The target is a peptidase M15B domain-containing protein from Actinomadura, possibly just one domain of it: MRLRHHLAEDVLRGSGIRWRSTGRCSDRTITSCTSFENVRWGTIKGLVGFAESSGCEITVTGGTERGHASGPFSHWKGYKLDISPSACVDRAIKRYPSAGVRSDGARLYRSPDGTLFAREKDHWDITFR

The starting design is a minibinder of 77 residues: DIERLRQRFRRLAERLAARAVTPEQIEDAVEQIQGLYDGFVALLAAETDPGKRRTILEAISDLRPIANRVFEVGLKQ

Backbone model:
């Protein structure tokens, strides 16, 4: 099941999750926008679950917009969200088992439900299955 | 067209207020909410009369609390 941007945004807002765009926009065809258009329900539910279990303030900085790597579980296909790092978020994710290091140096962590967290330069890239 | 959409909205709202929703019913409810949202947005895009536009905007605003209830139940699954 796939969501319209505004309805996905409503779910996130109702759960206390913020989002932010460098371009101050939500058009998924623009790289600097942050969009939830066509995001999977499971992806949104997964992020809400992480916010609840961690107790952390969450800010989404990347969704389904252009400018991310292609692939079967990509941002564009609605499987990934990027969030801002913080002391709370970093600590919460690092309690999960390490899943190694990606070829670009990103450290990986995997939660019990299979969610994959990759620590990238300026954010956590999260893949929800 | 707006009256048909509003009638569908009322039926959905009454059903959701009356009983607990199963996991399977959550997906259907989310799809119905998205259909209503899309329908109202399409009507708003085509409407130029200020009074009718206000009525459509009110319908969209009224949809939000019901959508929030459905999402809250769905998030617990």

The site takes in the target's opening loop, M1 to R4, and helical residues from H6 to S15, along with W41, K45 and V48. It mixes hydrophobic side chains, such as L3, L7, V11 and W41, with charged ones, such as R4, D10 and R13. All structures here are computer models, and every effect on binding is predicted from them rather than measured.

The binder's second helix meets the start of the target chain through V30, Q34, Y37 and D38. Its third helix presents R64, F71 and L75 to the target's helices. Each step mutates the running best, which at first is the starting design.

What does Y37→F do, given that this second-helix tyrosine rests against target H6 and L7? It is predicted to be harmless, but brings no gain and is not kept. Phenylalanine touches the same residues, so the hydroxyl seems dispensable in this design.

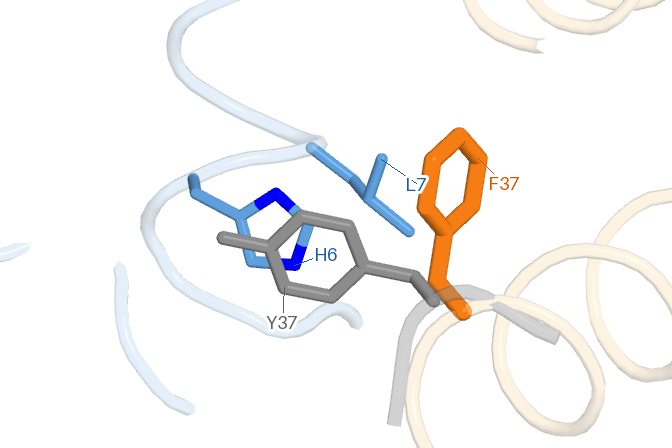
Y37→F beside target H6 and L7, with the old side chain gray, the new one orange and target residues blue. In every panel, a dashed line is a polar contact in that particular model; only those that persist from model to model count as bonds in the text.

Does E24→A matter, at a second-helix position with no lasting contact with the target? The design ranks about the same, and the running best stands. Alanine makes no steady contact either, and although binder Y37 now reaches target R4, the glutamate's charge appears to count for little.

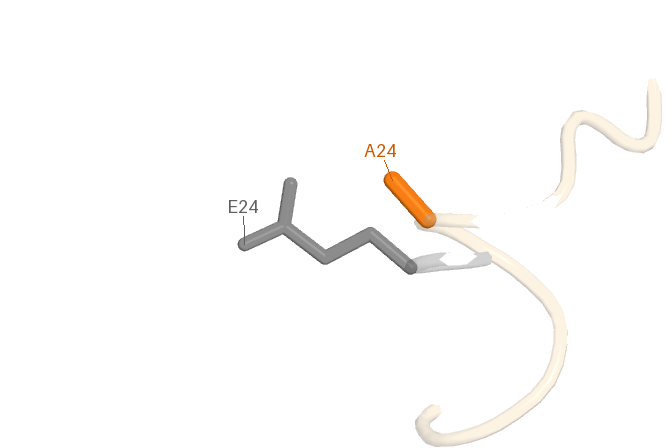
E24→A, with no target residue near enough to draw.

How about F71→Y, on a third-helix ring that lies against target V11 and W41? The modelled interaction gets weaker. No reliable bound arrangement emerges, so the reason is an inference: a hydroxyl buried among hydrophobic groups gives up water and may find no hydrogen-bond partner in return.

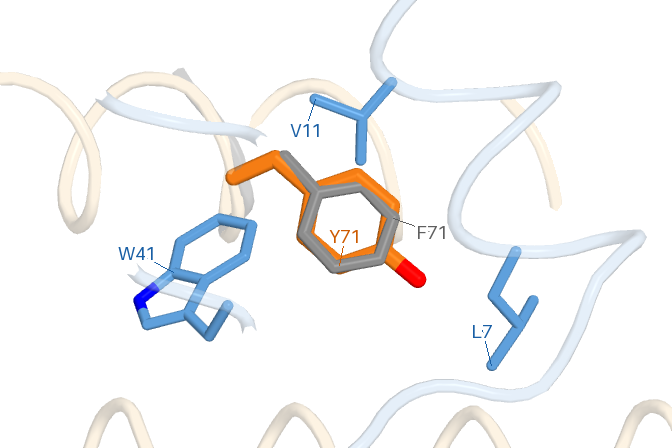
F71→Y with target L7, V11 and W41.

What happens with R64→A + F71→Y, which also removes a third-helix arginine that forms a salt bridge with target D10 and sits near target R13? This ranks far lower than the running best, again without a dependable placement. The drop exceeds that of the tyrosine alone, suggesting that the arginine is useful despite the positive charge nearby.

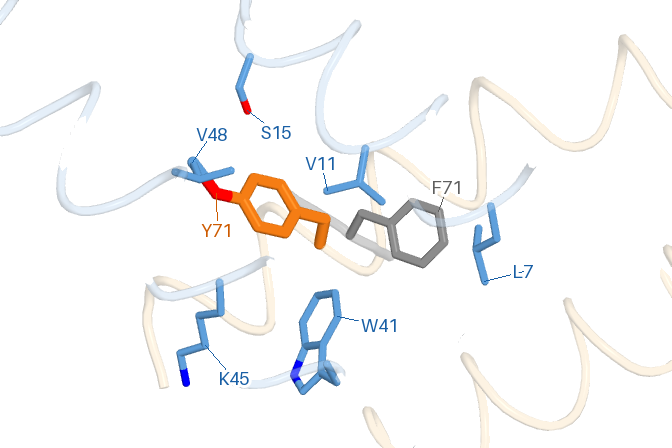
F71→Y among target L7, V11, S15, W41, K45 and V48.

Binder Q34 hydrogen-bonds to the backbone of target R2 and R4 and touches L3 and L7, while binder D38 pairs with the charge of R4, so what follows from Q34→F + D38→E? The pair is predicted to be very harmful, and the binder's position becomes uncertain. A phenylalanine side chain cannot make those hydrogen bonds, and the longer glutamate may misplace the charge, but this step cannot separate the two effects.

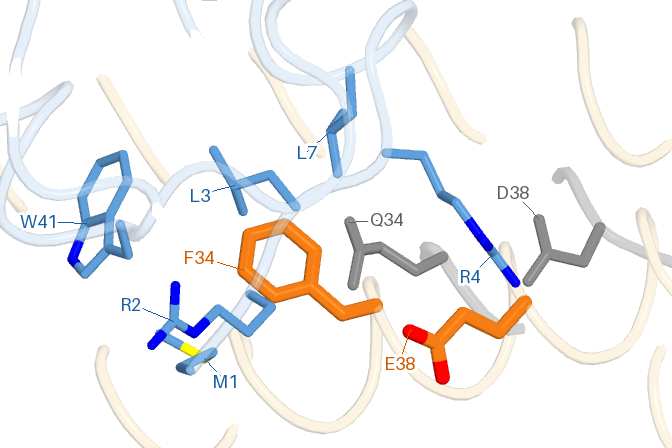
Q34→F + D38→E with target M1 to R4, L7 and W41.

What comes of P65→R, replacing a third-helix proline that has no steady contact with the target? The design ranks far higher and becomes the running best. R65 makes no steady contact either, but its neighbour R64 now lies against target H6 and L7, and binder Y37 against target R4. Proline lacks the backbone hydrogen that a helix uses for bonding, so replacing it probably makes the helix more regular and seats R64 better.

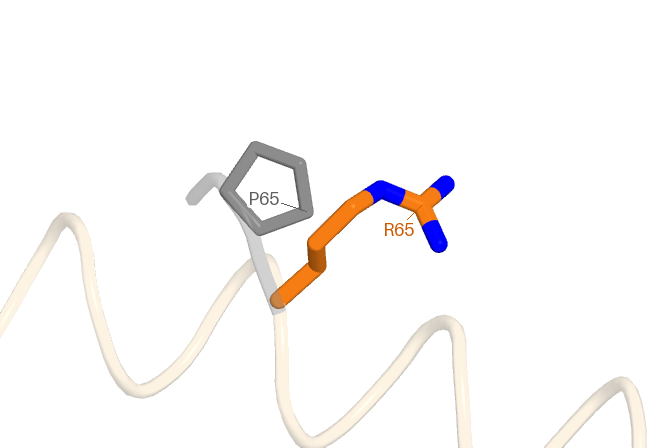
P65→R, with no target residue close enough to show.

With R65 carried forward, what is the effect of F9→Q + V21→K, in the first helix and a loop, where neither residue engages the target? The pair is predicted to be helpful and joins the running best. The new side chains also make no lasting target contact, so the interface does not explain the gain. Polar groups may suit these positions better than hydrophobic ones, though neither mutation can be credited alone.

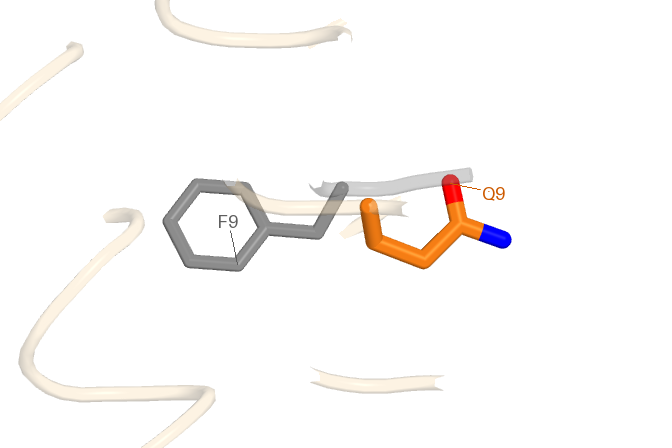
F9→Q, with no target residue in drawing range.

In this running best, E27 of the second helix touches target M1, so how does E27→P fare? It ranks lower. Proline only grazes M1, and despite gains near the binder's C-terminus, packing is lost between binder D38 and target R4 and between binder A67 and target L7. The proline may disturb the helix as well as shorten the reach toward M1.

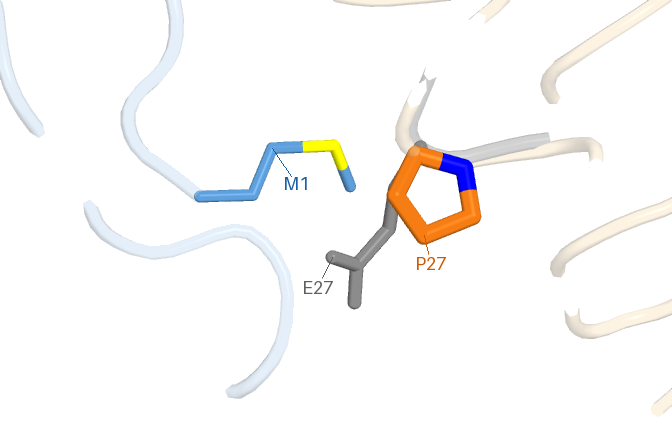
E27→P next to target M1.

What if A67→M lengthens the small third-helix side chain that sits against target L7? The modelled interaction gets much weaker. Methionine reaches both L7 and V11 of the target, but binder R64 loses L7, and binder Q34 and D38 stop packing against target R4. The added bulk probably forces the surrounding interface to rearrange, at a cost the new contacts do not repay.

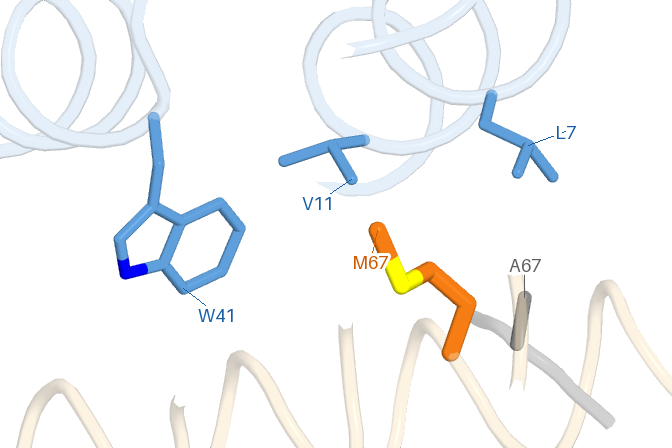
A67→M with target L7, V11 and W41.

How does R64→K + A67→L compare, when the arginine lies along target H6 and L7 and bridges to D10, and the alanine touches L7? It ranks far below the running best. Lysine touches D10 without a salt bridge, leucine meets L7 and V11, and binder F71 loses target L3 and L7. A new hydrogen bond from binder N68 to D10 does not compensate. Crowding at 67 and the lost arginine could both contribute.

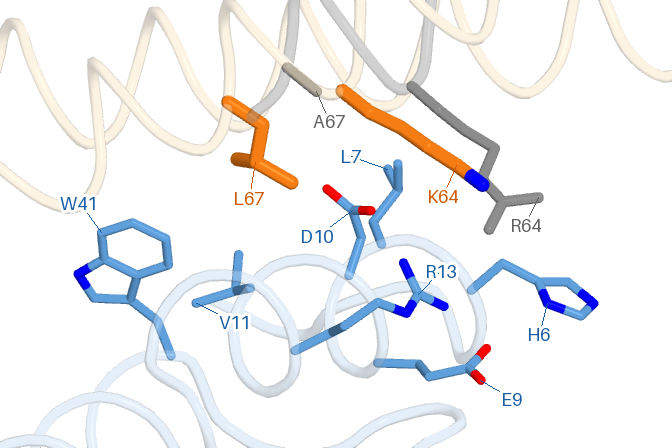
R64→K + A67→L with target residues including H6, L7, D10 and V11.

What about R64→E + L75→I, which reverses the charge facing target D10 and reshapes the leucine resting on target W41, K45 and V48? The prediction is that it is very harmful, with no trustworthy bound model. Glutamate would be expected to repel D10, although the isoleucine may carry its own cost.

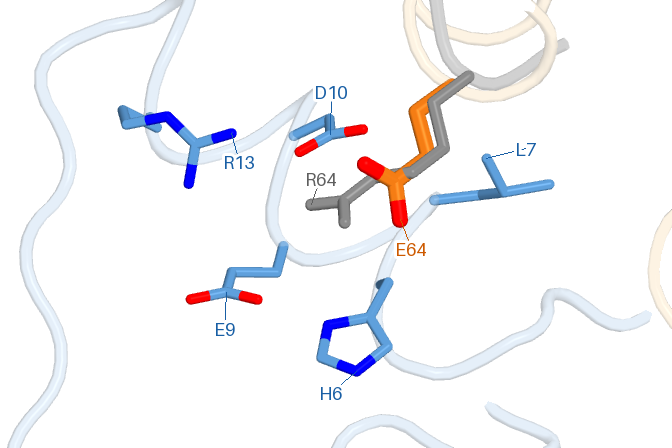
R64→E laid onto the earlier design's pose, with target H6, L7, E9, D10 and R13.

What, then, does L75→I do alone against target W41, K45 and V48? Even this ranks far lower. Isoleucine keeps those partners and adds target V11, so its own contacts do not explain the fall. Elsewhere, binder R64 and A67 both lose target L7. Isoleucine branches next to the backbone and suits helices less well than leucine, which may alter how the third helix sits.

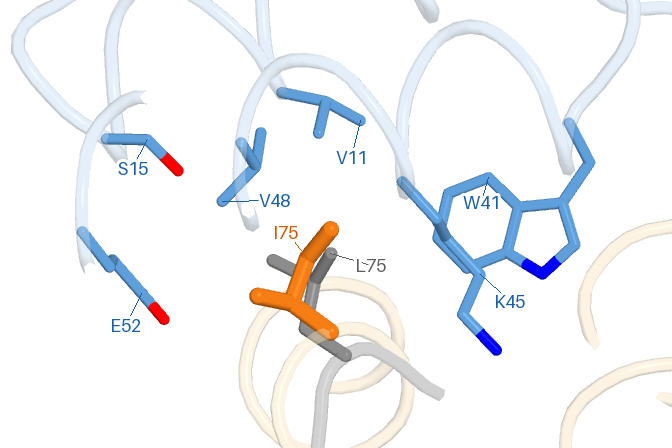
L75→I among target V11, S15, W41, K45, V48 and E52.

Where does N68→D + L75→Q lead, changing that same leucine and an asparagine that only brushes target D10 and V11? It leads to a much weaker modelled interaction and no clear placement. Aspartate could put negative charge near D10, while glutamine brings a polar amide to a largely hydrophobic patch. Either or both may be responsible.

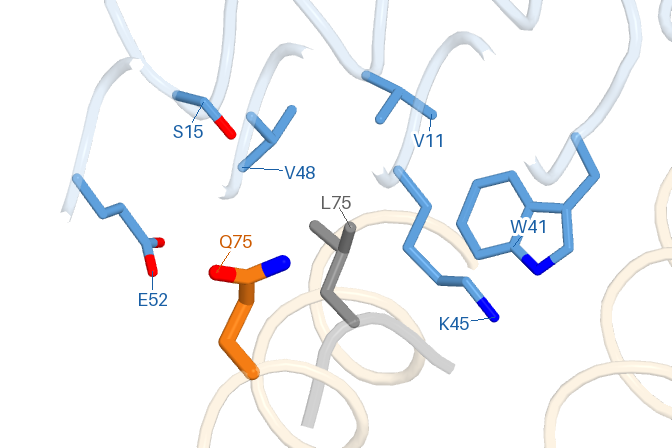
L75→Q with target residues including V11, W41, K45 and V48.

Binder Y37 and D38 both rest on target R4 in the running best, D38 through a salt bridge too, so what does Y37→F + D38→E bring? The design ranks far lower. Glutamate keeps the salt bridge but not the packing, phenylalanine has no steady partner, and binder R64 leaves target H6 and L7. The longer acid is a natural suspect, but Y37→F was tested alone only in the starting design, where the ring had different partners.

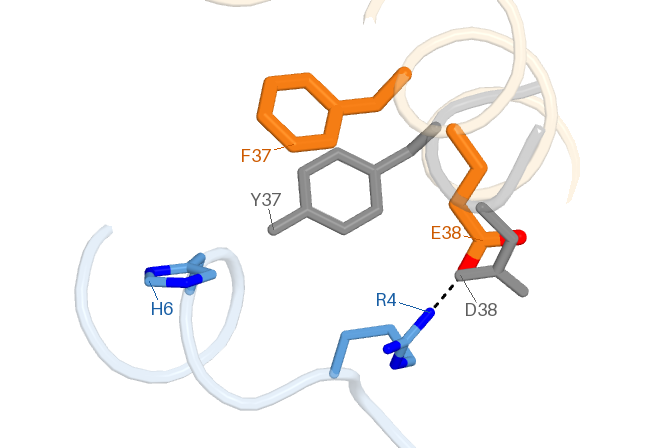
Y37→F + D38→E beside target R4 and H6.

What is the result of F71→V, now that the ring spans target L3, L7, V11 and W41? It is predicted to be very harmful. Valine retains only V11 and W41, and the binder shifts, with its second helix gaining contacts on target L7 and W41 while losing some on M1 and R4. Together with the tyrosine result, this suggests that the position needs both size and a nonpolar tip.

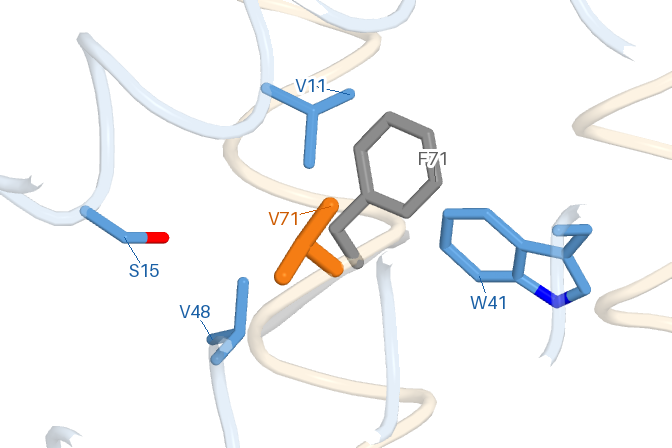
F71→V, the old binder laid onto the new pose, with target V11, S15, W41 and V48.

How does R64→V fare, placing a short hydrophobic side chain where arginine meets target H6, L7 and D10? The modelled interaction gets far weaker, and the binder cannot be placed with confidence. Valine cannot form the salt bridge and is probably too short to replace the arginine's packing.

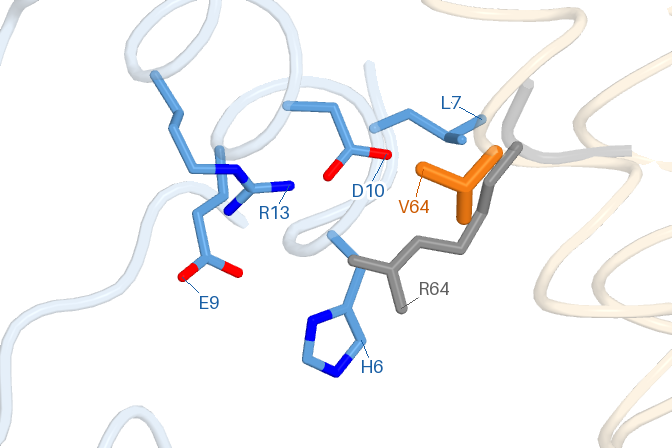
R64→V laid onto the earlier design's pose, with target H6, L7, E9, D10 and R13.

What follows from E27→M + Y37→Q, at the second-helix residues that touch target M1 and R4 respectively? The pair ranks far lower and gives no reliable complex to inspect. Losing the aromatic ring beside R4 is one plausible cause, but the methionine's share is unknown.

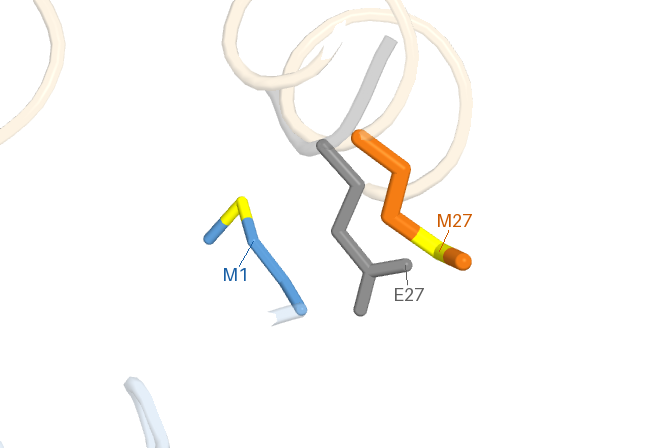
E27→M laid onto the earlier design's pose, beside target M1.

What does N68→S + G74→A do, where the asparagine grazes target D10 and V11 and the glycine grazes target W41 and K45? It is predicted to be harmful. Alanine settles against W41 and serine only brushes D10, while binder E27 loses target M1 and binder R64 and A67 lose target L7. The added methyl might nudge the helix, though the serine could matter too.

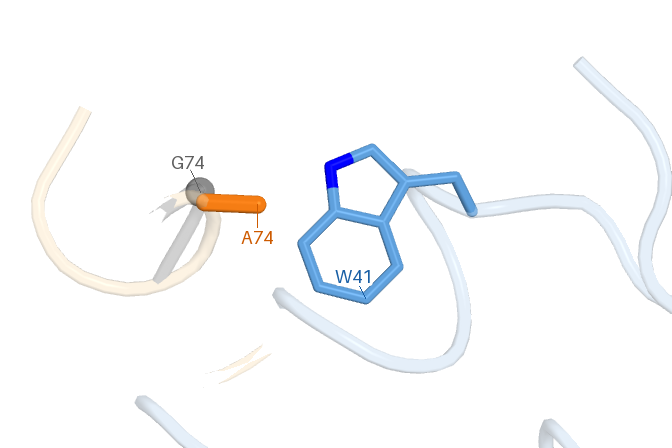
G74→A next to target W41.

And R64→K by itself, keeping the positive charge of the arginine that lies on target H6 and L7 and pairs with D10? It ranks far lower than the running best. Lysine keeps the salt bridge to D10 but no longer packs against H6 or L7. Charge alone therefore seems insufficient, and arginine's longer reach and flat guanidinium group probably supply the rest.

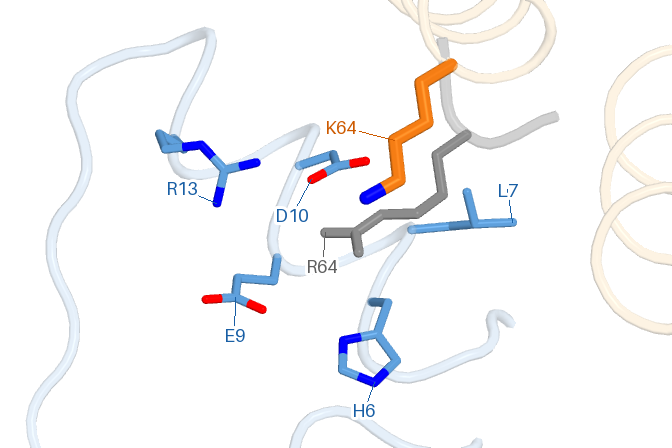
R64→K with target H6, L7, E9, D10 and R13.

The best design overall carries F9→Q + V21→K + P65→R and ranks far higher than the start, with a confidently modelled interface: DIERLRQRQRRLAERLAARAKTPEQIEDAVEQIQGLYDGFVALLAAETDPGKRRTILEAISDLRRIANRVFEVGLKQ

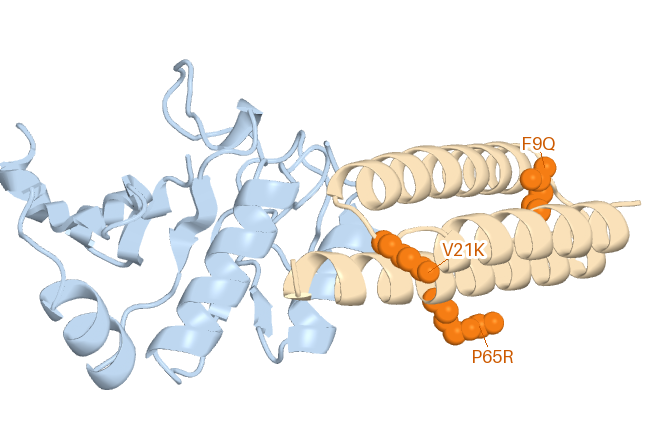
The whole final complex, with the target pale blue, the binder pale orange and the side chains that differ from the start as orange spheres.

Against this target, the predictions favor a third helix that fits closely along L7, V11 and W41. Binder position 64 does best as arginine, which pairs with target D10 while lying against H6 and L7. Position 67 does best as a small alanine beside target L7, position 71 as phenylalanine across target L3, L7, V11 and W41, and position 75 as leucine on target W41, K45 and V48. On the second helix, the favored design keeps Q34 hydrogen-bonded to the target's loop backbone, Y37 and D38 on target R4, and E27 and V30 on target M1, though the evidence there comes mostly from paired mutations and V30 is untested.

The predicted gains come from positions without steady target contact: arginine in place of the helical proline at 65, and polar residues at 9 and 21 taken together. The predictions disfavor proline at 27 or 65, extra bulk at 67, and a small or polar-tipped side chain at 71. They also warn against assuming that similar residues are interchangeable, since lysine at 64 and isoleucine at 75 each make the modelled interaction much weaker.